# Mutating a minibinder against cytidylate kinase

The target was cytidylate kinase from Dehalococcoides, an enzyme that transfers phosphate from ATP to CMP. The site lay around its glycine-rich phosphate-binding loop, where lysines and arginines sit beside small hydrophobic patches.

Target sequence: MIDNIVIAFAGLIGSGKSTVSVALAEALGCSRASFGDYVRDVAKKRGLKPEREELQSIGNELIERGWEPFCKSVLSQANWKKGNTIVVDGIRHIEAIQTLLQLTNPSRFILVFISIGEEDRRARLVGKGINEKEQRIKIDSHSTEMQVISLKQKADIILDGTKAIPALVDQVIKYIYSPSQ

Starting binder, 68 residues: VEEETALEFIRRRAIENMDLFKTEESFEAMINSELDDFDDIFEGPGSEEGQELVRALLAEYREAKRSQ

In silico complex, binder last:
Amino acid sequence: MIDNIVIAFAGLIGSGKSTVSVALAEALGCSRASFGDYVRDVAKKRGLKPEREELQSIGNELIERGWEPFCKSVLSQANWKKGNTIVVDGIRHIEAIQTLLQLTNPSRFILVFISIGEEDRRARLVGKGINEKEQRIKIDSHSTEMQVISLKQKADIILDGTKAIPALVDQVIKYIYSPSQ
Amino acid sequence: VEEETALEFIRRRAIENMDLFKTEESFEAMINSELDDFDDIFEGPGSEEGQELVRALLAEYREAKRSQ
């Protein structure tokens, strides 16, 4: 069992980051935390349906209360203890990375970004019930997507999201076993 | 190349990678996380269609485990 490592995942919508993050945690036999899972759990505990508007409102509330308590709660939901390895998914903001770095110090912190070309992403996102132009405009103008792109600049490893999921998991595992920088 | 909805994409990916997930819990976590990734565009896990997809994929997972 590998100890003392935090593997955080970021990527554009449709990149496959969630599939890779869950598969990696399974392969390593470690805990996985997800910001999305925590927000859904908050909604459930409040007796709210996990609809988009409710989840966005809860997420905004948690951010307004502070990134530190938000990130602590996400880690706590996964039963994380300092020194344990953990995979963290659902990261969409730089502030989450900065806060996680502080909370998990001195653990080795690895930010994985899964990249995908715009043409491949568009092909994966076309919905029969939503016209292509409206869907494209929402994605292109969304402030969360701009923050995700800035996370690419901070990543320790950038993966090609067009590759098969087992290959991506293997790439991360190989990186983990490489000497620390 | 034939166009694919977000839900069709998630279903295909889940089926293609089913064997990577040793437990029903991890498989379900993957499906919900993929649905959550699309929540900004589609109603994601909160939609009736998303919930139906989860149930259908879990049924397929259970059937596949019985065959092993």
């Amino acid at each position: 069992m590998i100890d003392n490592i935090v593997i955080a995942f970021a990527g554009l919508i449709g990149s496959g980051k969630s599939t890779v993050s869950v598969a990696l945690a399974e392969a390593l036999g470690c805990s996985r935390a997800s910001f999305g899972d925590y927000v859904r759990d908050v909604a459930k505990k409040r007796g709210l349906k996990p609809e988009r508007e409710e989840l966005q409102s809860i997420g905004n509330e948690l951010i307004e209360r502070g990134w530190e308590p938000f990130c602590k709660s996400v880690l706590s939901q996964a039963n994380w203890k300092k020194g344990n390895t953990i995979v963290v998914d659902g990261i969409r903001h730089i502030e989450a990375i900065q806060t996680l770095l502080q909370l998990t110090n001195p653990s080795r912190f690895i930010l994985v970004f899964i990249s995908i070309g715009e043409e491949d992403r568009r092909a994966r996102l076309v919905g029969k019930g939503i016209n292509e132009k409206e869907q494209r405009i929402k994605i292109d103008s969304h402030s969360t997507e701009m923050q995700v792109i800035s996370l690419k600049q901070k990543a320790d490893i950038i993966l090609d999201g067009t590759k098969a999921i087992p290959a991506l998991v293997d790439q991360v595992i190989k990186y983990i076993y490489s000497p620390s920088q | 190349v034939e166009e694919e909805t977000a839900l069709e994409f998630i279903r295909r990916r889940a089926i293609e990678n089913m064997d990577l997930f040793k437990t029903e819990e991890s498989f379900e976590a993957m499906i919900n996380s993929e649905l959550d990734d699309f929540d900004d565009i589609f109603e994601g896990p909160g939609s009736e269609e998303g919930q139906e997809l989860v149930r259908a994929l879990l049924a397929e997972y259970r059937e596949a485990k019985r065959s092993q």

Every structure and binding outcome here came from computational prediction rather than measurement. Each round mutated the working design, meaning the best binder so far, and only improvements were carried forward.

1. E3G changed a loop glutamate that rested on target V126, near the like charge of target E132. Predicted binding held steady versus the working design. Glycine made no lasting contact, so losing the packing may have offset any relief from repulsion.

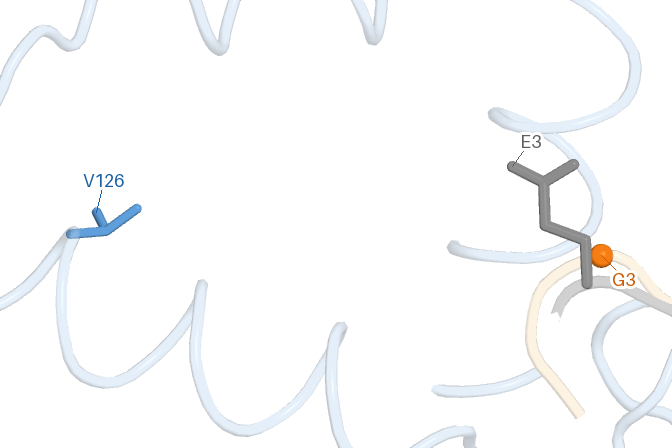
E3G beside target V126, with the old side chain gray, the new residue orange and the target blue. The close-ups each come from a single predicted structure, whose polar contacts are dashed; only those that persist from model to model count as bonds in the text.

2. R13L replaced a first-helix arginine that lay against target T19, close to the positive target R124. With it in place, the binder was predicted to outbind the working design, and it was kept. Leucine touched target T19 and I165, probably suiting this partly hydrophobic patch while removing a charge repulsion.

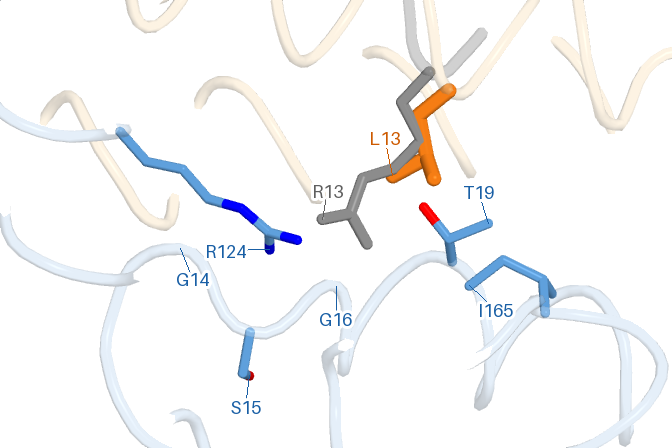
R13L with target T19, R124 and I165.

3. F42E swapped a loop phenylalanine that only grazed target R52, L125, Q135 and I139. Following the mutation, the binder was predicted to bind more strongly, and it became the working design. Glutamate formed a salt bridge with target K138, which in this pose was plausibly worth more than a loosely seated ring.

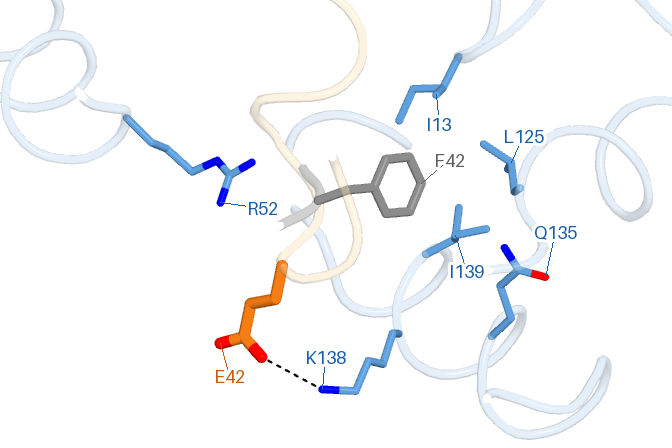
F42E among target R52, L125, Q135, K138 and I139.

4. K22Y/F38S/D40N altered binder K22, whose backbone bonded to target E26; F38, nestled against target I13, G14 and L125; and D40, which paired with target R92 and hydrogen-bonded to target T144. The variant showed a loss in computed affinity. The tyrosine and serine made only glancing contacts, and the asparagine no steady ones. Lost aromatic packing and the lost salt bridge were both plausible causes.

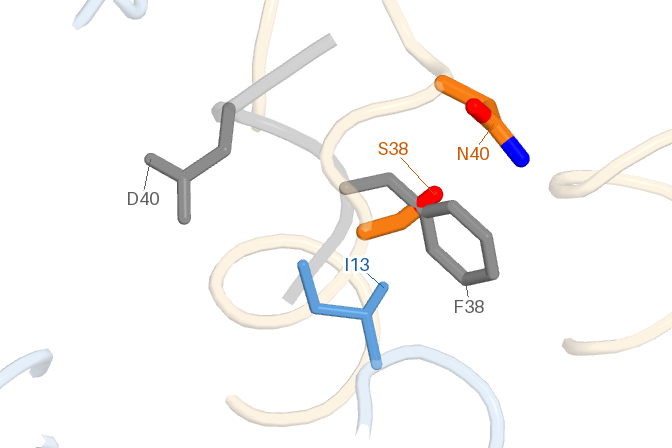
D40N and F38S with target I13, the old binder laid onto the new pose.

5. T23K/M30A/G46T/Q51E changed binder M30, which lay on target T19 and V22; T23 and G46, which brushed target E26 and R52 respectively; and Q51, which had no stable partner. Once mutated, the binder bound more tightly in the model, and the set was kept. Binder K23 bonded to target E26 through its backbone, while T46 and E51 stayed free. Binder A30 and A29 met target V22, and binder L20 reached target A23. A smaller residue at 30 may have let the helix settle closer, though no mutation was tested alone.

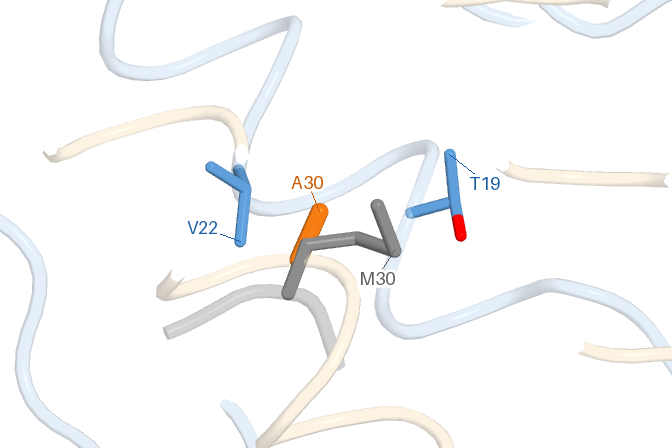
M30A beside target T19 and V22.

6. T5K/F21Y/K23A replaced binder T5, which touched target V126 and G127; F21, seated on target T19, V22 and A23; and K23, backbone-bonded to target E26. The combination greatly weakened predicted binding. Alanine kept the backbone bond, but the new lysine only skimmed target R124. Tyrosine bonded to the target T19 backbone and touched target V22, A23 and E26, while binder E4 and L20 lost contacts. The added hydroxyl, or a positive charge near arginine, may have disturbed the fit.

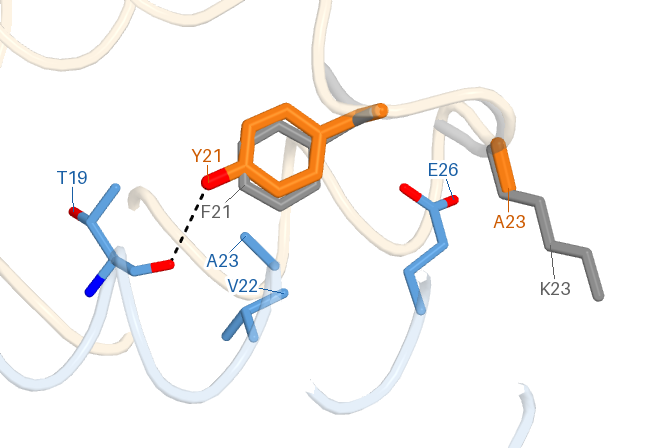
F21Y and K23A with target T19, V22, A23 and E26.

7. D36T/D39A/E43G removed three acids. Binder D36 paired with target R40 and backbone-bonded to target R92, but sat near target D37. Binder D39 engaged target R40, R52 and Q56, and binder E43 lay on target K128 near target E134. Predicted binding improved over the working design, so all three stayed. Threonine touched target G36 and hydrogen-bonded to target R40, while the alanine and glycine made little contact. Binder S33 and D40 gained bonds to target D37 and Q56 respectively. Less repulsion may have outweighed the lost salt bridges.

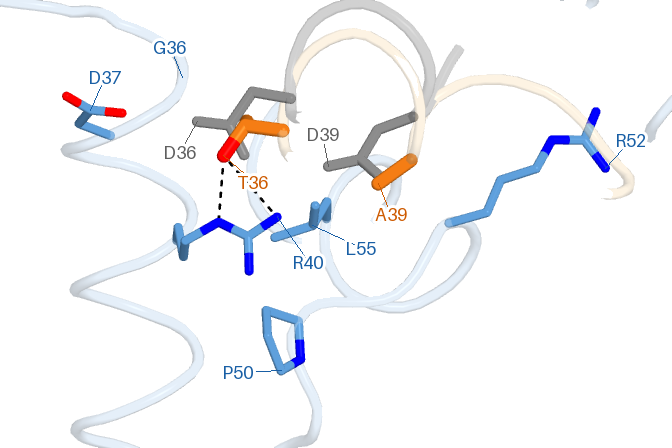
D36T and D39A with target G36, D37, R40 and R52.

8. K22Q changed a loop lysine whose backbone bonded to target E26. With glutamine in place, the modelled binder appeared to match the working design. The bond survived, suggesting that it did not need lysine's charge.

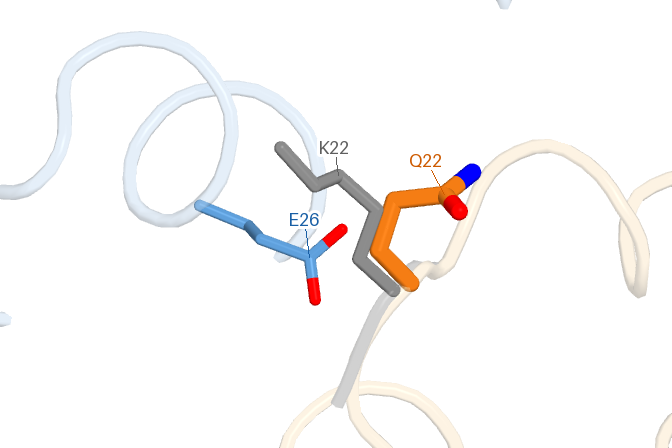
K22Q beside target E26.

9. F21L/S33N/T46G altered binder F21, on target T19, V22 and A23; S33, hydrogen-bonded to target R32 and D37; and T46, which grazed target E51. Following these mutations, the binder was expected to bind more weakly. Asparagine kept serine's partners and added target S34, and glycine changed little. Leucine retained only target A23, and binder A29 left target V22, so thinner hydrophobic packing was a likely cost.

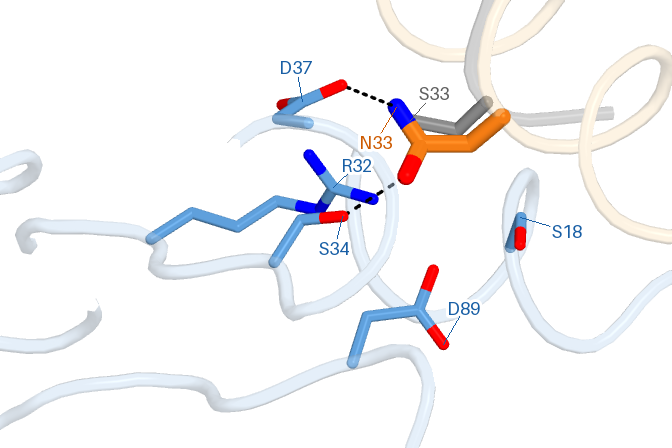
S33N with target R32, S34 and D37.

10. L20V shortened a first-helix leucine touching target A23, I165 and P166. The variant showed essentially no change in computed affinity. Valine reached only target P166, while binder N32 and D40 gained contacts with target R40 and R92 respectively. Either those compensated or leucine's reach mattered little.

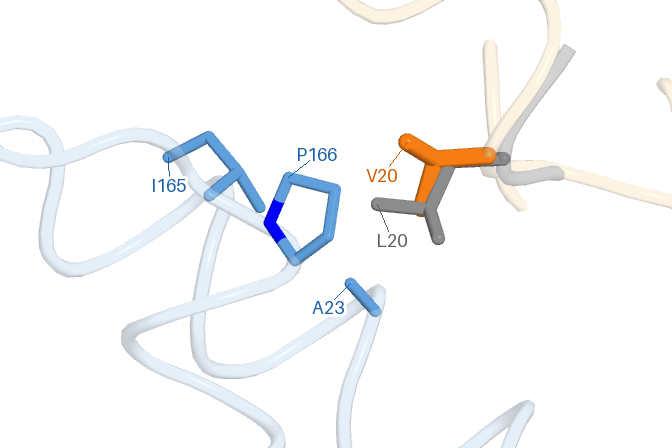
L20V with target A23, I165 and P166.

11. E4F/S33V/E34D/T36S changed binder E4, backbone-bonded to target A123; S33, bonded to target R32 and D37; E34, which lay on target G16 and S18 and bonded to the backbone and side chain of target T19; and T36, on target G36 and R40. Once mutated, the binder was predicted to bind far more loosely. Phenylalanine found no partner, valine merely touched target S18, and serine kept the bond to target R40. Aspartate bonded to target S18 instead of T19, perhaps being too short, although any of these losses could have contributed.

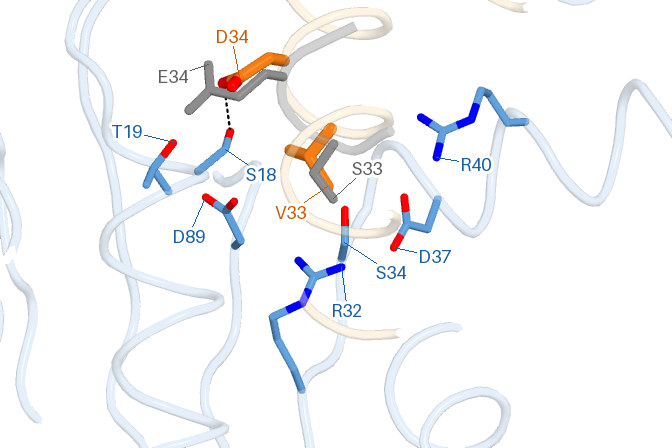
E34D and S33V with target S18, T19, R32 and D37.

12. E3G/L20V/A39L/T46S revisited binder E3, on target V126, and L20, on target A23, I165 and P166. It also changed binder A39, loosely beside target R40 and R52, and T46, just reaching target E51. Together they left predicted binding about unchanged. Leucine leaned on target R40 and backbone-bonded to target R52, but binder positions 3 and 20 lost packing, and binder D37 and D40 lost hydrogen bonds. Gains and losses may have cancelled.

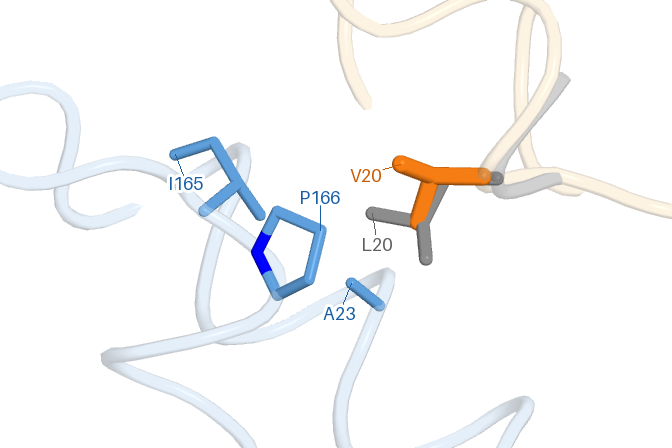
L20V beside target A23, I165 and P166.

13. E42F restored the original ring in place of a glutamate that by now only brushed target R52, I130 and Q135. Predicted binding held steady, so glutamate stayed. Phenylalanine lay against target R52, I130 and R136. The salt bridge to target K138 had already gone, which may explain why glutamate no longer had an edge.

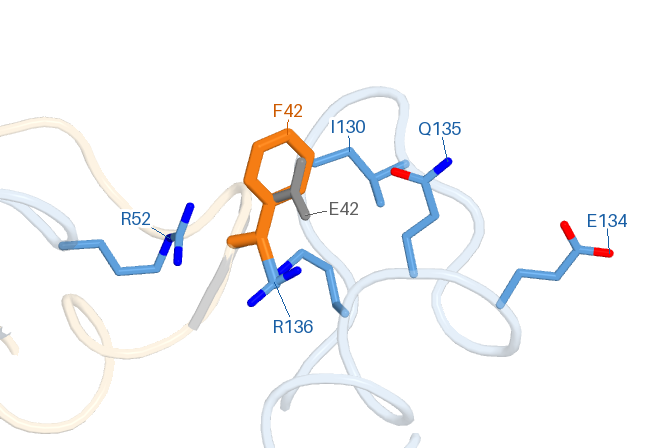
E42F with target R52, I130, Q135 and R136.

14. A30V/E34L/D37F/I41H replaced binder A30, on target V22; E34, bonded to target T19; D37, salt-bridged to target K17 and bonded to target S18; and I41, on target Q135. With these in place, the binder was predicted to fall far short of the working design. It could not be placed reliably, so its contacts were unknown. Putting hydrophobic groups where two acids had met the phosphate-binding loop was one plausible cause.

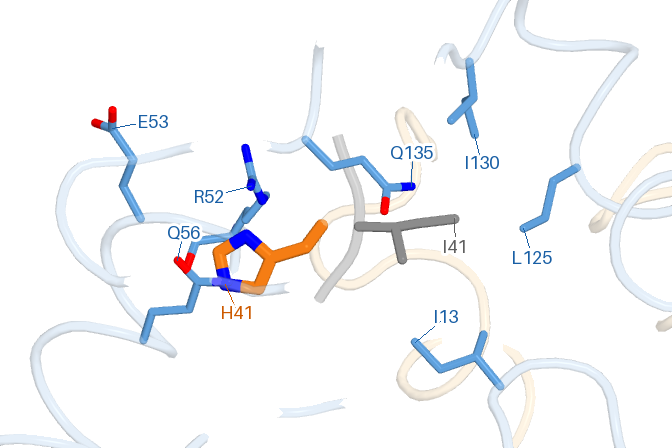
I41H near target I13, R52 and Q135, the variant laid onto the earlier design's pose.

15. N17Y/E34Q/I41V/E49D changed binder N17, on target I165; E34, against target G16, S18 and T19; I41, on target Q135; and E49, paired with target K128. Following these mutations, the modelled binder bound more weakly. Tyrosine spread over target A164, I165 and P166, and valine met target I13 and I139. Glutamine still bonded to target T19 but lost its backbone, and aspartate lost the salt bridge. These polar losses may have outweighed the new packing.

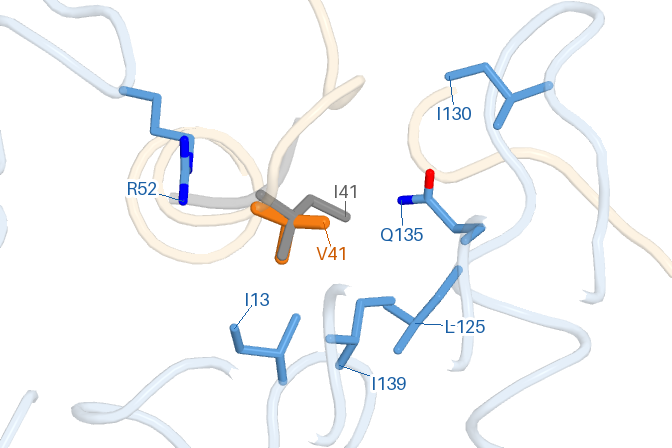
I41V with target I13, Q135 and I139.

The best design came from round 7 and carried R13L/T23K/M30A/D36T/D39A/F42E/E43G/G46T/Q51E. It was predicted to bind far better than the start, with a confidently modelled interface.

Final sequence: VEEETALEFIRRLAIENMDLFKKEESFEAAINSELTDFADIEGGPTSEEGEELVRALLAEYREAKRSQ

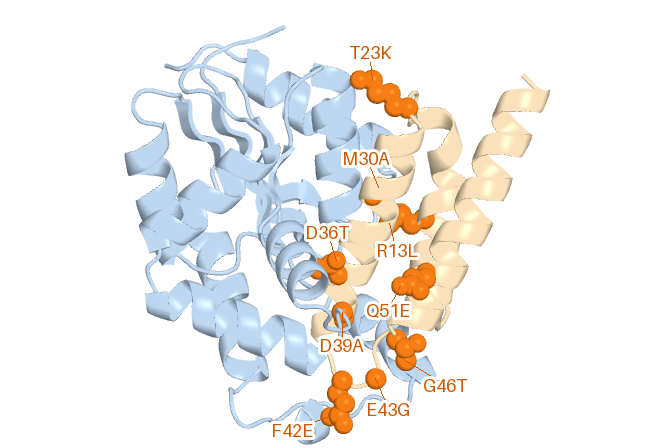
The final complex, with the target pale blue, the binder pale orange and side chains that differ from the start as orange spheres.

The predictions favored a binder with well-placed acids: E34 at target G16, S18 and T19, D37 at target K17, and D40 at target R92. They also favored hydrophobic side chains alongside, with binder L13 on target T19 and I165, F21 and a small A30 on target V22, and F38 on target I13, G14 and L125. Small hydroxyl residues at binder 33 and 36 suited the mixed charges of target R32, D37 and R40. Of these choices, only L13 was tested alone. Binder positions 3, 20, 22 and 42 each tolerated a substitution.

The predictions argued against like charges near target R124 or D37, against replacing binder F21 or F38, and against shortening or neutralizing binder E34. Every variant that changed E34 fared worse, though always with other mutations present.